# Designing a minibinder for bacterial cobalamin adenosyltransferase

Target sequence: MVTLADARRVIAAAEQKAGEIGQPMNIAVADAGGNLVAHVRMDGAWMGSVDISIKKAWTSRAFDIATKDLAPLSQPGKDFFGIHASNDGRVMIFAGGIPLKRDGQVVGAIGVSGGSGKQDHEVAEAGAKAF

Starting binder sequence: SKLSKEELKEEMKELREEMREFRKYMEEVVKAGVLGGLDNYLLYLDDMIGNVKIQEKMGRYSQEFLEGMEEDQEEIKEYLLKAIKNQ

Co-folded model of the target and the binder:
């Protein structure tokens, strides 16, 4: 189970990476049910990224995949094209979501938004490694 | 650590490529008629530009780069909103 203490540790590591990059981020942690546990908007981060970071965490948990890996499966001609419109439009196919695993099981996810896809993934990865 | 001028130029180049890929994907979505959830993708586009604005304000990205990205943003928004209205 993702505890608040887990979420704070994950977010702190992600914040540190975002600070090193110089890009303020929104960082969300969701539990196994896809429910928000904690969210941080770093000073200066765009308000629109709040919801996007939450949806990336939700998406990563809903499909048990990093959202950067979901993107190529969702392109025109691929099996998941159109998935962005499923689940009442909640699916975010762009990088920044990573599952959180414990004992080989997905128990939650981190979602990050605020920079390029590469930056969002790097920040999310730093957070996930701290889980 | 602070990025060099060359590293910042590469970041801006990568962002221009992400914008082109986003536009291409949105065009295919509209052609296929898969218009659900596009409001979330308009927010995603605004987020990308908002982050570029932050970097320009900090003196890391040029105003010229920001203006080019804002032109792309406006073109894509007009395209998507037109598609939504024509449903």
């Amino acid at each position: 189970m993702v505890t608040l203490a887990d979420a704070r540790r994950v977010i702190a590591a992600a914040e540190q990476k975002a600070g090193e990059i110089g890009q303020p981020m929104n960082i969300a942690v969701a539990d196994a049910g896809g429910n928000l546990v904690a969210h941080v908007r770093m000073d200066g981060a765009w308000m629109g990224s709040v919801d996007i970071s939450i949806k990336k965490a939700w998406t990563s948990r809903a499909f048990d995949i990093a959202t950067k890996d979901l993107a190529p499966l969702s392109q025109p001609g691929k099996d998941f094209f159109g998935i962005h419109a499923s689940n009442d439009g909640r699916v975010m196919i762009f990088a920044g979501g990573i599952p959180l695993k414990r004992d080989g099981q997905v128990v939650g996810a981190i979602g990050v938004s605020g920079g390029s896809g590469k930056q969002d993934h790097e920040v999310a990865e730093a957070g996930a490694k701290a889980f | 650590s602070k990025l060099s001028k060359e590293e910042l130029k590469e970041e801006m180049k990568e962002l221009r490529e992400e914008m082109r890929e986003f536009r291409k994907y949105m065009e295919e979505v509209v052609k296929a008629g898969v218009l659900g959830g596009l409001d979330n993708y308009l927010l995603y586009l605004d987020d990308m530009i908002g982050n570029v604005k932050i970097q320009e304000k900090m003196g890391r990205y040029s105003q010229e780069f920001l203006e080019g990205m804002e032109e792309d943003q406006e073109e894509i928004k007009e395209y998507l909103l037109k598609a939504i209205k024509n449903q």

All structures and outcomes here are computed, and none has been tested by experiment.

## Glu14Tyr/Asp47Leu

Glu14Tyr/Asp47Leu is predicted to be harmful compared with the reference, meaning the best design so far, here the starting binder. In the reference, Glu14 on the first helix forms a salt bridge with target Lys118, and Asp47 on the second hydrogen-bonds to target Ser49 and Ser113. The variant cannot be placed reliably, perhaps because tyrosine lacks the charge and leucine cannot make those bonds.

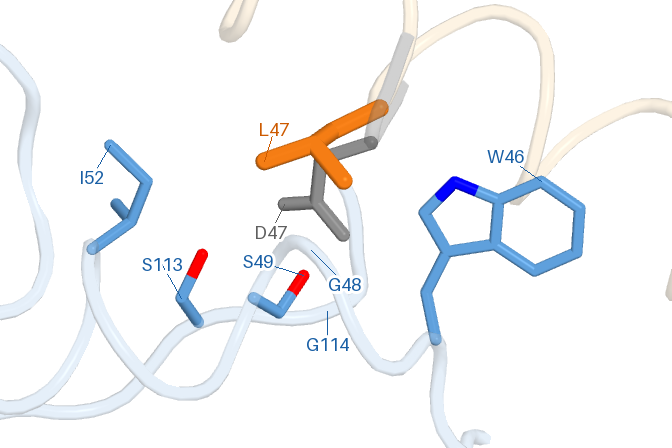
Asp47Leu near target Ser49, Ile52 and Ser113, with the old side chain gray, the new one orange and target residues blue. In every panel, a dashed line is a polar contact in that particular model; the discussion ignores those that don't recur across predictions.

## Asp47Tyr

On its own, Asp47Tyr is predicted to be very harmful, and no dependable binding arrangement emerges. The space beside the target's two serines and Ile52 seems to suit a small hydrogen-bond acceptor better than either leucine or a bulky ring.

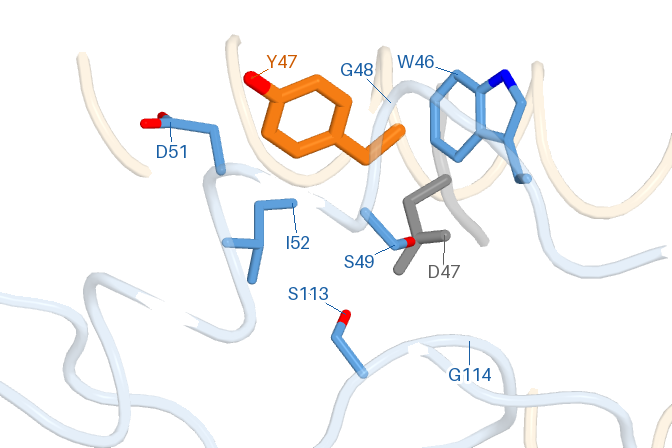
Asp47Tyr beside target Ser49, Ile52 and Ser113.

## Glu14Trp/Tyr41Thr

Glu14Trp/Tyr41Thr is predicted to be harmful, with the binder's placement uncertain. Tyr41, on the second helix, normally rests against target His84, Ile93 and Phe94 and hydrogen-bonds to the backbone of Val91 and Ile93. Threonine is probably too short for this, though the pair also removes the charge at binder position 14.

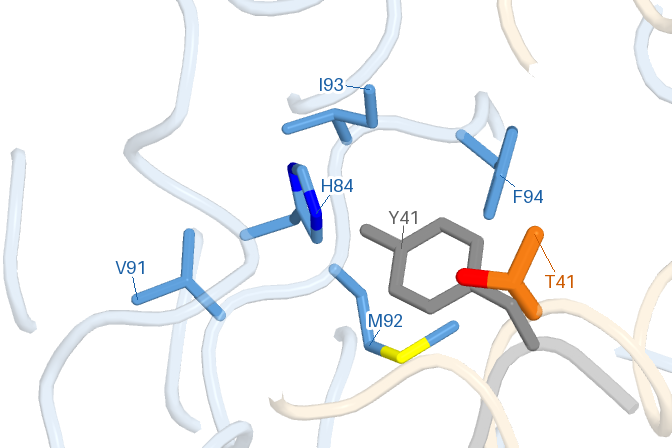
Tyr41Thr near target His84, Val91, Ile93 and Phe94.

## Glu28Ala/Gly50Met

The pair Glu28Ala/Gly50Met is predicted to be helpful and becomes the reference. On the first helix, alanine keeps glutamate's contact with target Pro76. On the second, methionine lies against target Trp46, which glycine only grazed, and binder Leu43 now meets that ring too. Covering the tryptophan plausibly outweighs losses such as binder Asn51's bond to target Gly114, but neither replacement is tested alone.

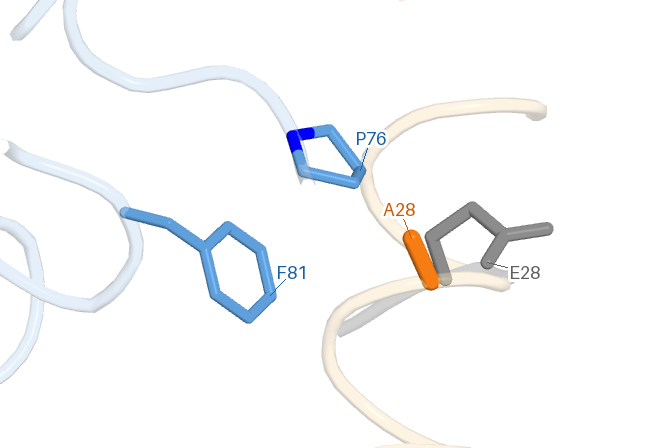
Glu28Ala beside target Pro76 and Phe81.

## Gln55Met

Gln55Met is predicted to be helpful, so it joins the reference. This second-helix position gives up hydrogen bonds to target Gln23 and the Gly22 backbone while staying against Gln23. Elsewhere, binder Glu11 gains a bond to target Gln119, and binder Asn40 to the target's Val91 backbone. Exposed hydrogen bonds compete with water, so the lost ones may have been worth little.

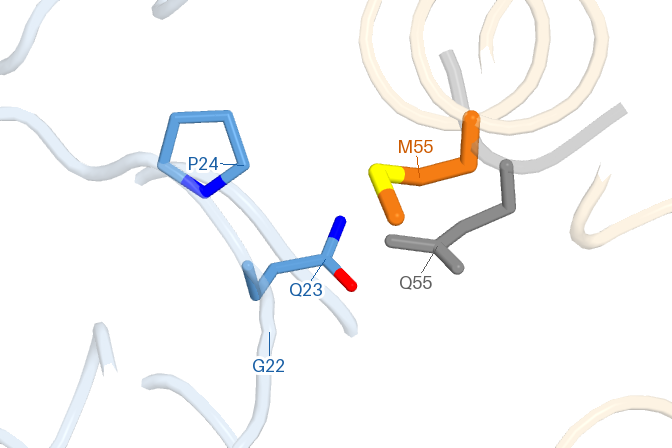
Gln55Met with target Gly22, Gln23 and Pro24.

## Ala32Ile/Tyr44Arg

Ala32Ile/Tyr44Arg is predicted to be strongly harmful. Isoleucine preserves the first helix's contact with target Phe81. On the second helix, Tyr44 covered target Ile52, Met92 and Phe94, and of these arginine keeps only Phe94. It gains a salt bridge to target Asp120 and a backbone bond to Gly115, but approaches the positive Lys56. Repulsion and lost hydrophobic cover are plausible costs.

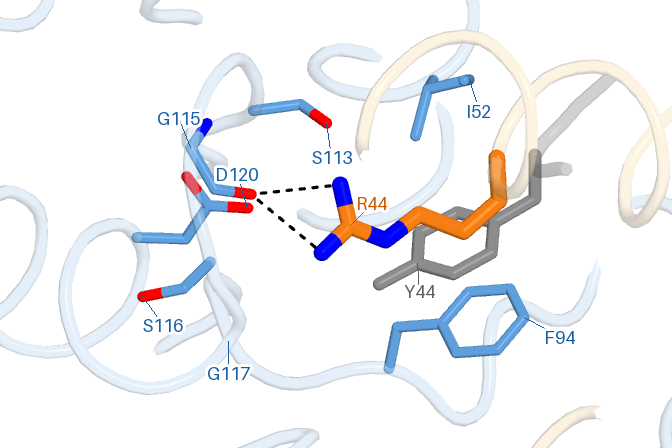
Tyr44Arg near target Ile52, Phe94, Gly115 and Asp120.

## Arg60Val

The single replacement Arg60Val is predicted to be harmful. From a binder loop, arginine hydrogen-bonds to the backbone of target Ile21 and Gly22, whereas valine makes no lasting contact. Reaching that backbone appears to take a long hydrogen-bond donor.

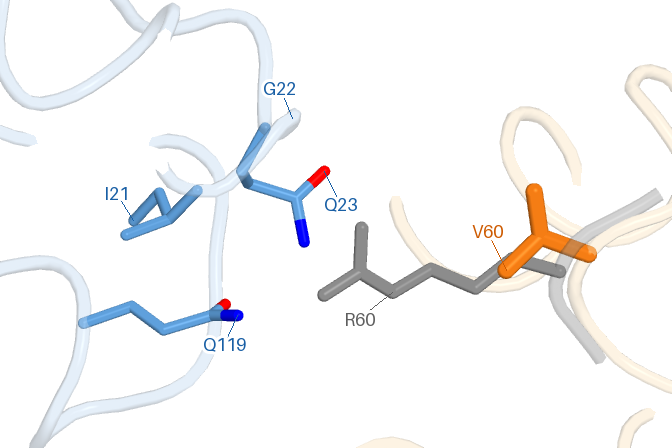
Arg60Val near target Ile21 and Gly22.

## Phe22Gly/Ala32Met

Phe22Gly/Ala32Met is predicted to be very harmful and yields no trustworthy complex. In the reference, these first-helix residues meet target Phe94 and Phe81, respectively. Glycine removes an aromatic contact and may loosen the helix, while methionine could crowd its site.

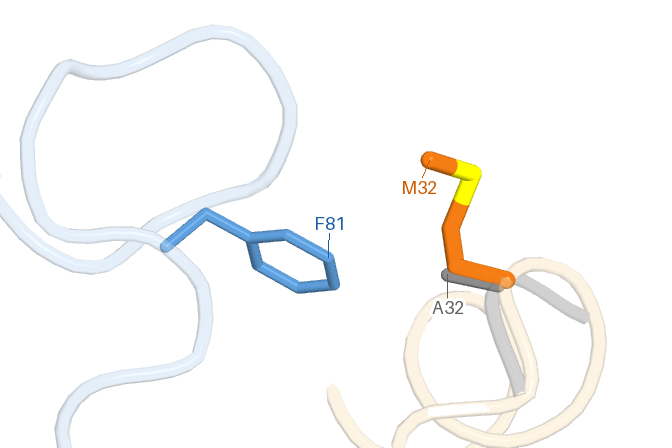
Ala32Met beside target Phe81.

## Tyr25Ile/Gly37Tyr

Tyr25Ile/Gly37Tyr is also predicted to be very harmful, leaving the docking unresolved. Tyr25, on the first helix, touches target Gln75, Phe81 and Ile93 and hydrogen-bonds to His84. Isoleucine lacks both its ring and its hydroxyl. Binder Gly37 skims target His84, Ala85 and Gly89 from a loop that may not accommodate tyrosine.

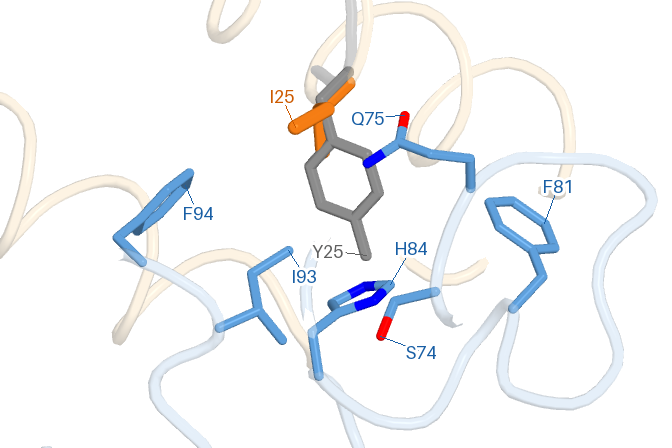
Tyr25Ile, laid onto the earlier design's pose, near target Gln75, Phe81, His84 and Ile93.

## Ser1Gln/Val34Gln

For Ser1Gln/Val34Gln, the predicted effect is harmful. The binder's first residue only brushes the target near Glu20 in either form. In the loop after the first helix, Gln34 keeps valine's backbone hydrogen bond to target His84 but loses its snug fit against that residue, the likelier cost.

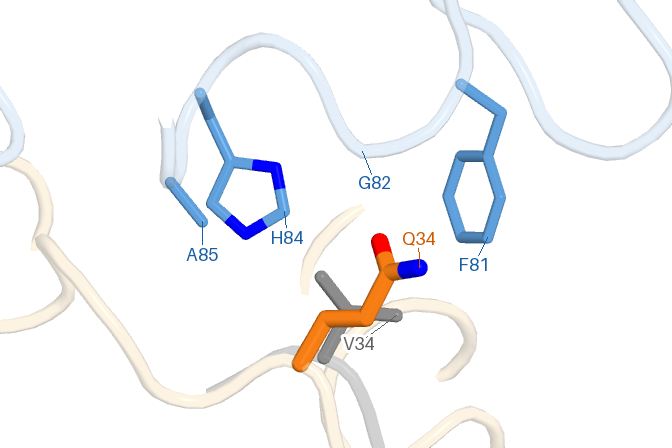
Val34Gln near target Phe81 and His84.

## Glu11Tyr/Leu43Ala

Glu11Tyr/Leu43Ala is predicted to be harmful. Tyrosine loses the first helix's bond to target Gln119, and alanine largely vacates the second helix's site against target Trp46, Asp51 and Ile52. The binder shifts, and its Glu14, Leu15 and Glu18 lose contacts with target Lys118 and Ser116. Either replacement might trigger that movement.

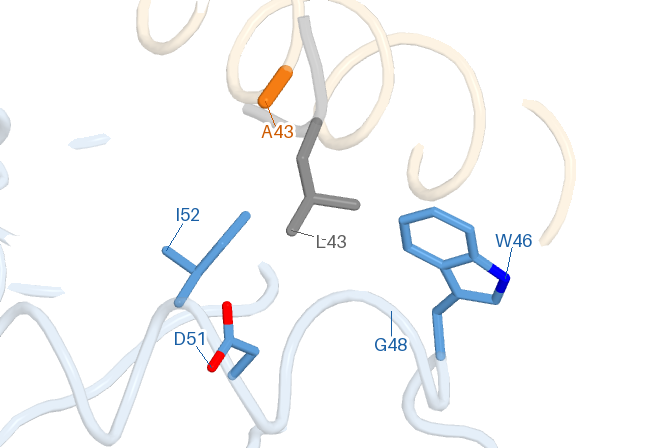
Leu43Ala near target Trp46, Asp51 and Ile52.

## Phe22Gln/Gly36Ala

A very harmful effect is predicted for Phe22Gln/Gly36Ala, whose position on the target is unclear. Polar glutamine is probably a poor partner for target Phe94. Binder Gly36, in the loop grazing target His84 and Ala85, may also need glycine's backbone freedom.

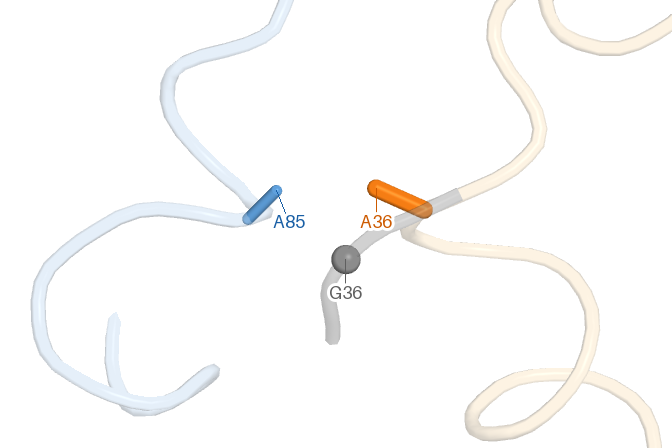
Gly36Ala beside target Ala85.

## Glu11Gln/Tyr25Asn

Glu11Gln/Tyr25Asn is predicted to be severely harmful, again without a reliable placement. Glutamine could in principle still bond to target Gln119. Asparagine, like isoleucine earlier, probably cannot match tyrosine's reach across target Phe81, Ile93 and His84, though both tests include another replacement.

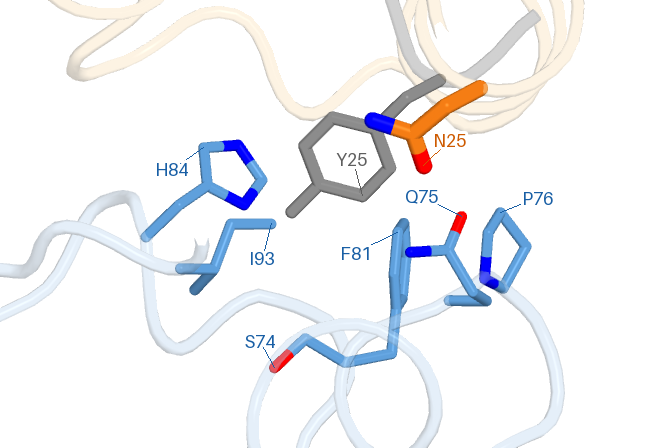
Tyr25Asn near target Phe81, His84 and Ile93.

## Leu15Ala/Arg60Leu

Leu15Ala/Arg60Leu is predicted to be harmful. Alanine drops the first helix's leucine contact with target Ser116, and Leu60, like valine before it, loses the backbone bonds to target Ile21 and Gly22. Binder Glu11 trades target Gln119 for a salt bridge with Lys118, apparently too little compensation.

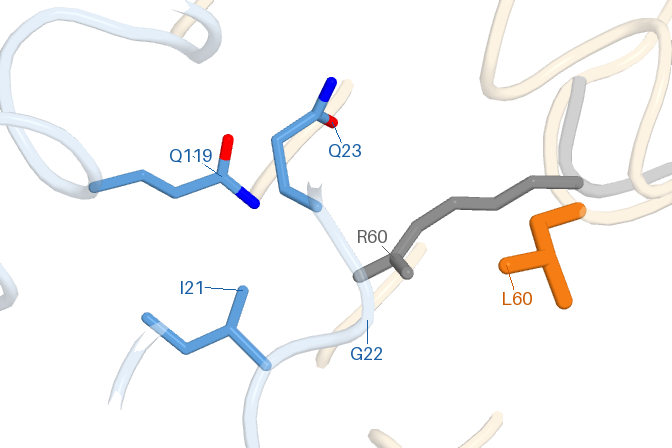
Arg60Leu near target Ile21 and Gly22.

## Phe22Leu/Asn40Gln

Though chemically conservative, Phe22Leu/Asn40Gln is predicted to be very harmful. Leucine still meets target Phe94. On the second helix, Gln40 keeps asparagine's hydrogen bond to target Lys55 but loses those to the Gly89 and Val91 backbone, and binder Tyr41 loses its bond to target Ile93. An extra methylene may upset this network, although the missing aromatic ring could matter too.

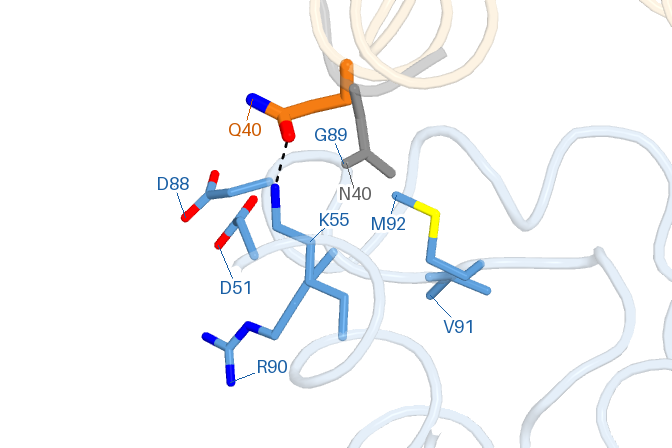
Asn40Gln near target Lys55, Gly89 and Val91.

## Met12Gln/Leu80Ile

Met12Gln/Leu80Ile is predicted to be helpful and becomes the reference. Neither position, on the first and third helices respectively, makes lasting contact with the target before or after. Binder Asp47 settles against target Ser49 while binder Tyr25 leaves target Gln75, but these shifts do not clearly explain the gain.

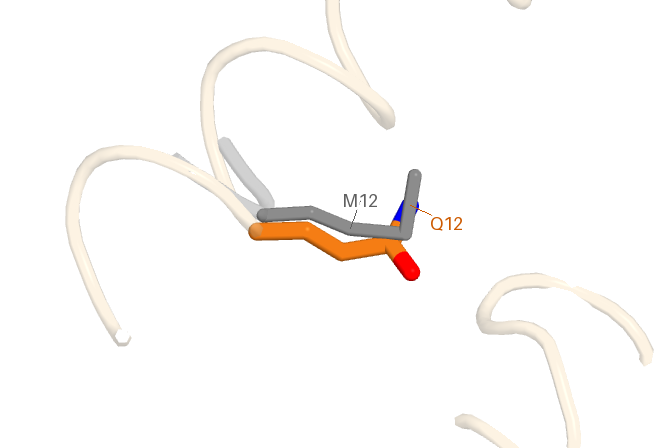
Met12Gln, with no target residue close enough to be drawn.

## Val34Asn/Tyr41Trp

Val34Asn/Tyr41Trp is predicted to be strongly harmful. Asn34 loses both valine's backbone bond and its close fit to target His84. Trp41 still lies against target His84 and Phe94 but loses tyrosine's bonds to the Val91 and Ile93 backbone. Together with the threonine variant, this suggests the site needs both tyrosine's reach and its hydroxyl.

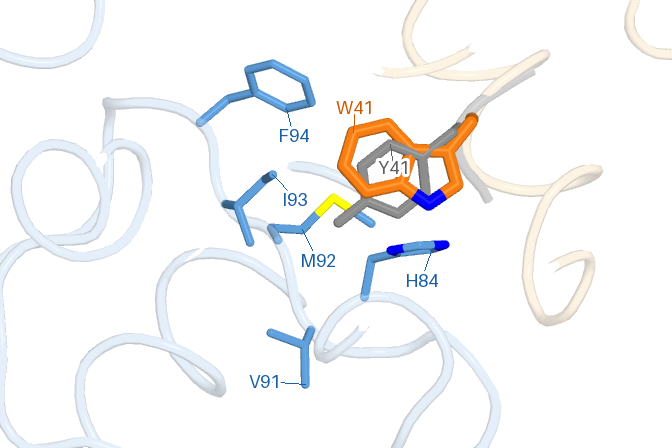
Tyr41Trp near target His84, Val91, Ile93 and Phe94.

## Leu38Lys

Leu38Lys alone is predicted to be very harmful. This second-helix leucine only grazes target His84, and lysine makes no persistent contact. Yet binder Val34 loses its close fit to His84, binder Asn40 its bond to target Val91, and binder Tyr41 its contact with target Met92. The leucine may therefore brace its neighbors in a way a charged side chain cannot.

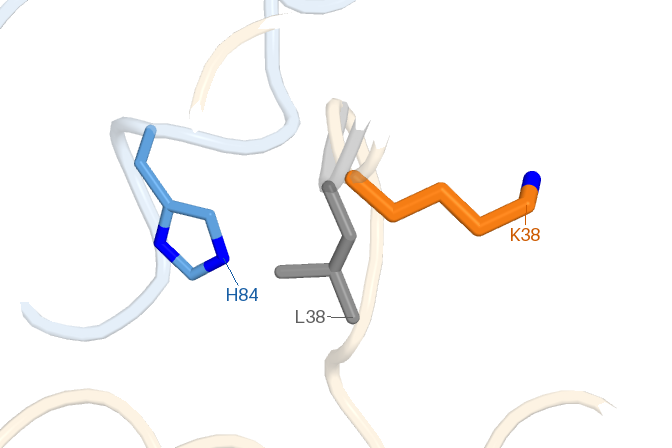
Leu38Lys near target His84.

## The resulting design

The best design combines Met12Gln/Glu28Ala/Gly50Met/Gln55Met/Leu80Ile. Its predicted interface is confident and far better than that of the starting binder.

Final binder sequence: SKLSKEELKEEQKELREEMREFRKYMEAVVKAGVLGGLDNYLLYLDDMIMNVKIMEKMGRYSQEFLEGMEEDQEEIKEYILKAIKNQ

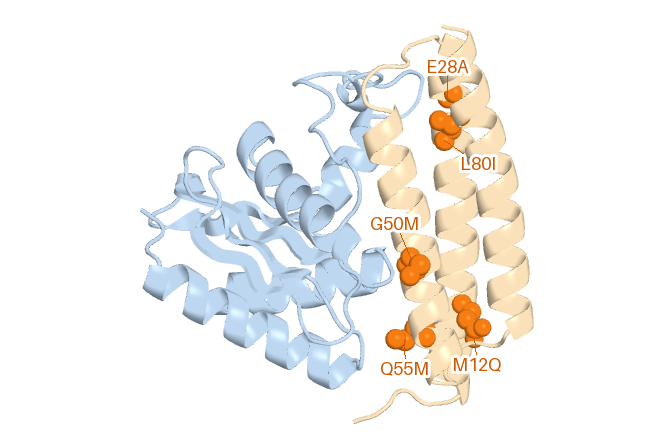
The final complex, with the target pale blue, the binder pale orange and side chains that differ from the start as orange spheres.

## What this target wants from a binder

The predictions favor aromatic side chains at binder positions 22, 25, 41 and 44, covering target Phe81, His84, Met92, Ile93 and Phe94, with tyrosines at 25 and 41 also supplying hydrogen bonds. They favor hydrophobic Leu43 and Met50 against target Trp46, and Val34 and Leu38 near target His84. Alanine suffices at binder position 28, and methionine is preferred to glutamine at 55.

The favored polar residues are matched to their sites in length. Short Asp47 meets target Ser49 and Ser113, Asn40 meets target Lys55 and nearby backbone, and long Arg60 reaches the backbone of target Ile21 and Gly22. Binder Glu11 and Glu14 face target Gln119 and Lys118.

The predictions disfavor bulk at binder position 47, aliphatic residues at 60, lysine at 38 and positive charge near target Lys56, along with shrinking the aromatics or replacing loop glycines 36 and 37. The evidence is firmest at positions 38, 47, 55 and 60, where replacements are tested singly, and the rest is inferred from paired replacements and modelled contacts.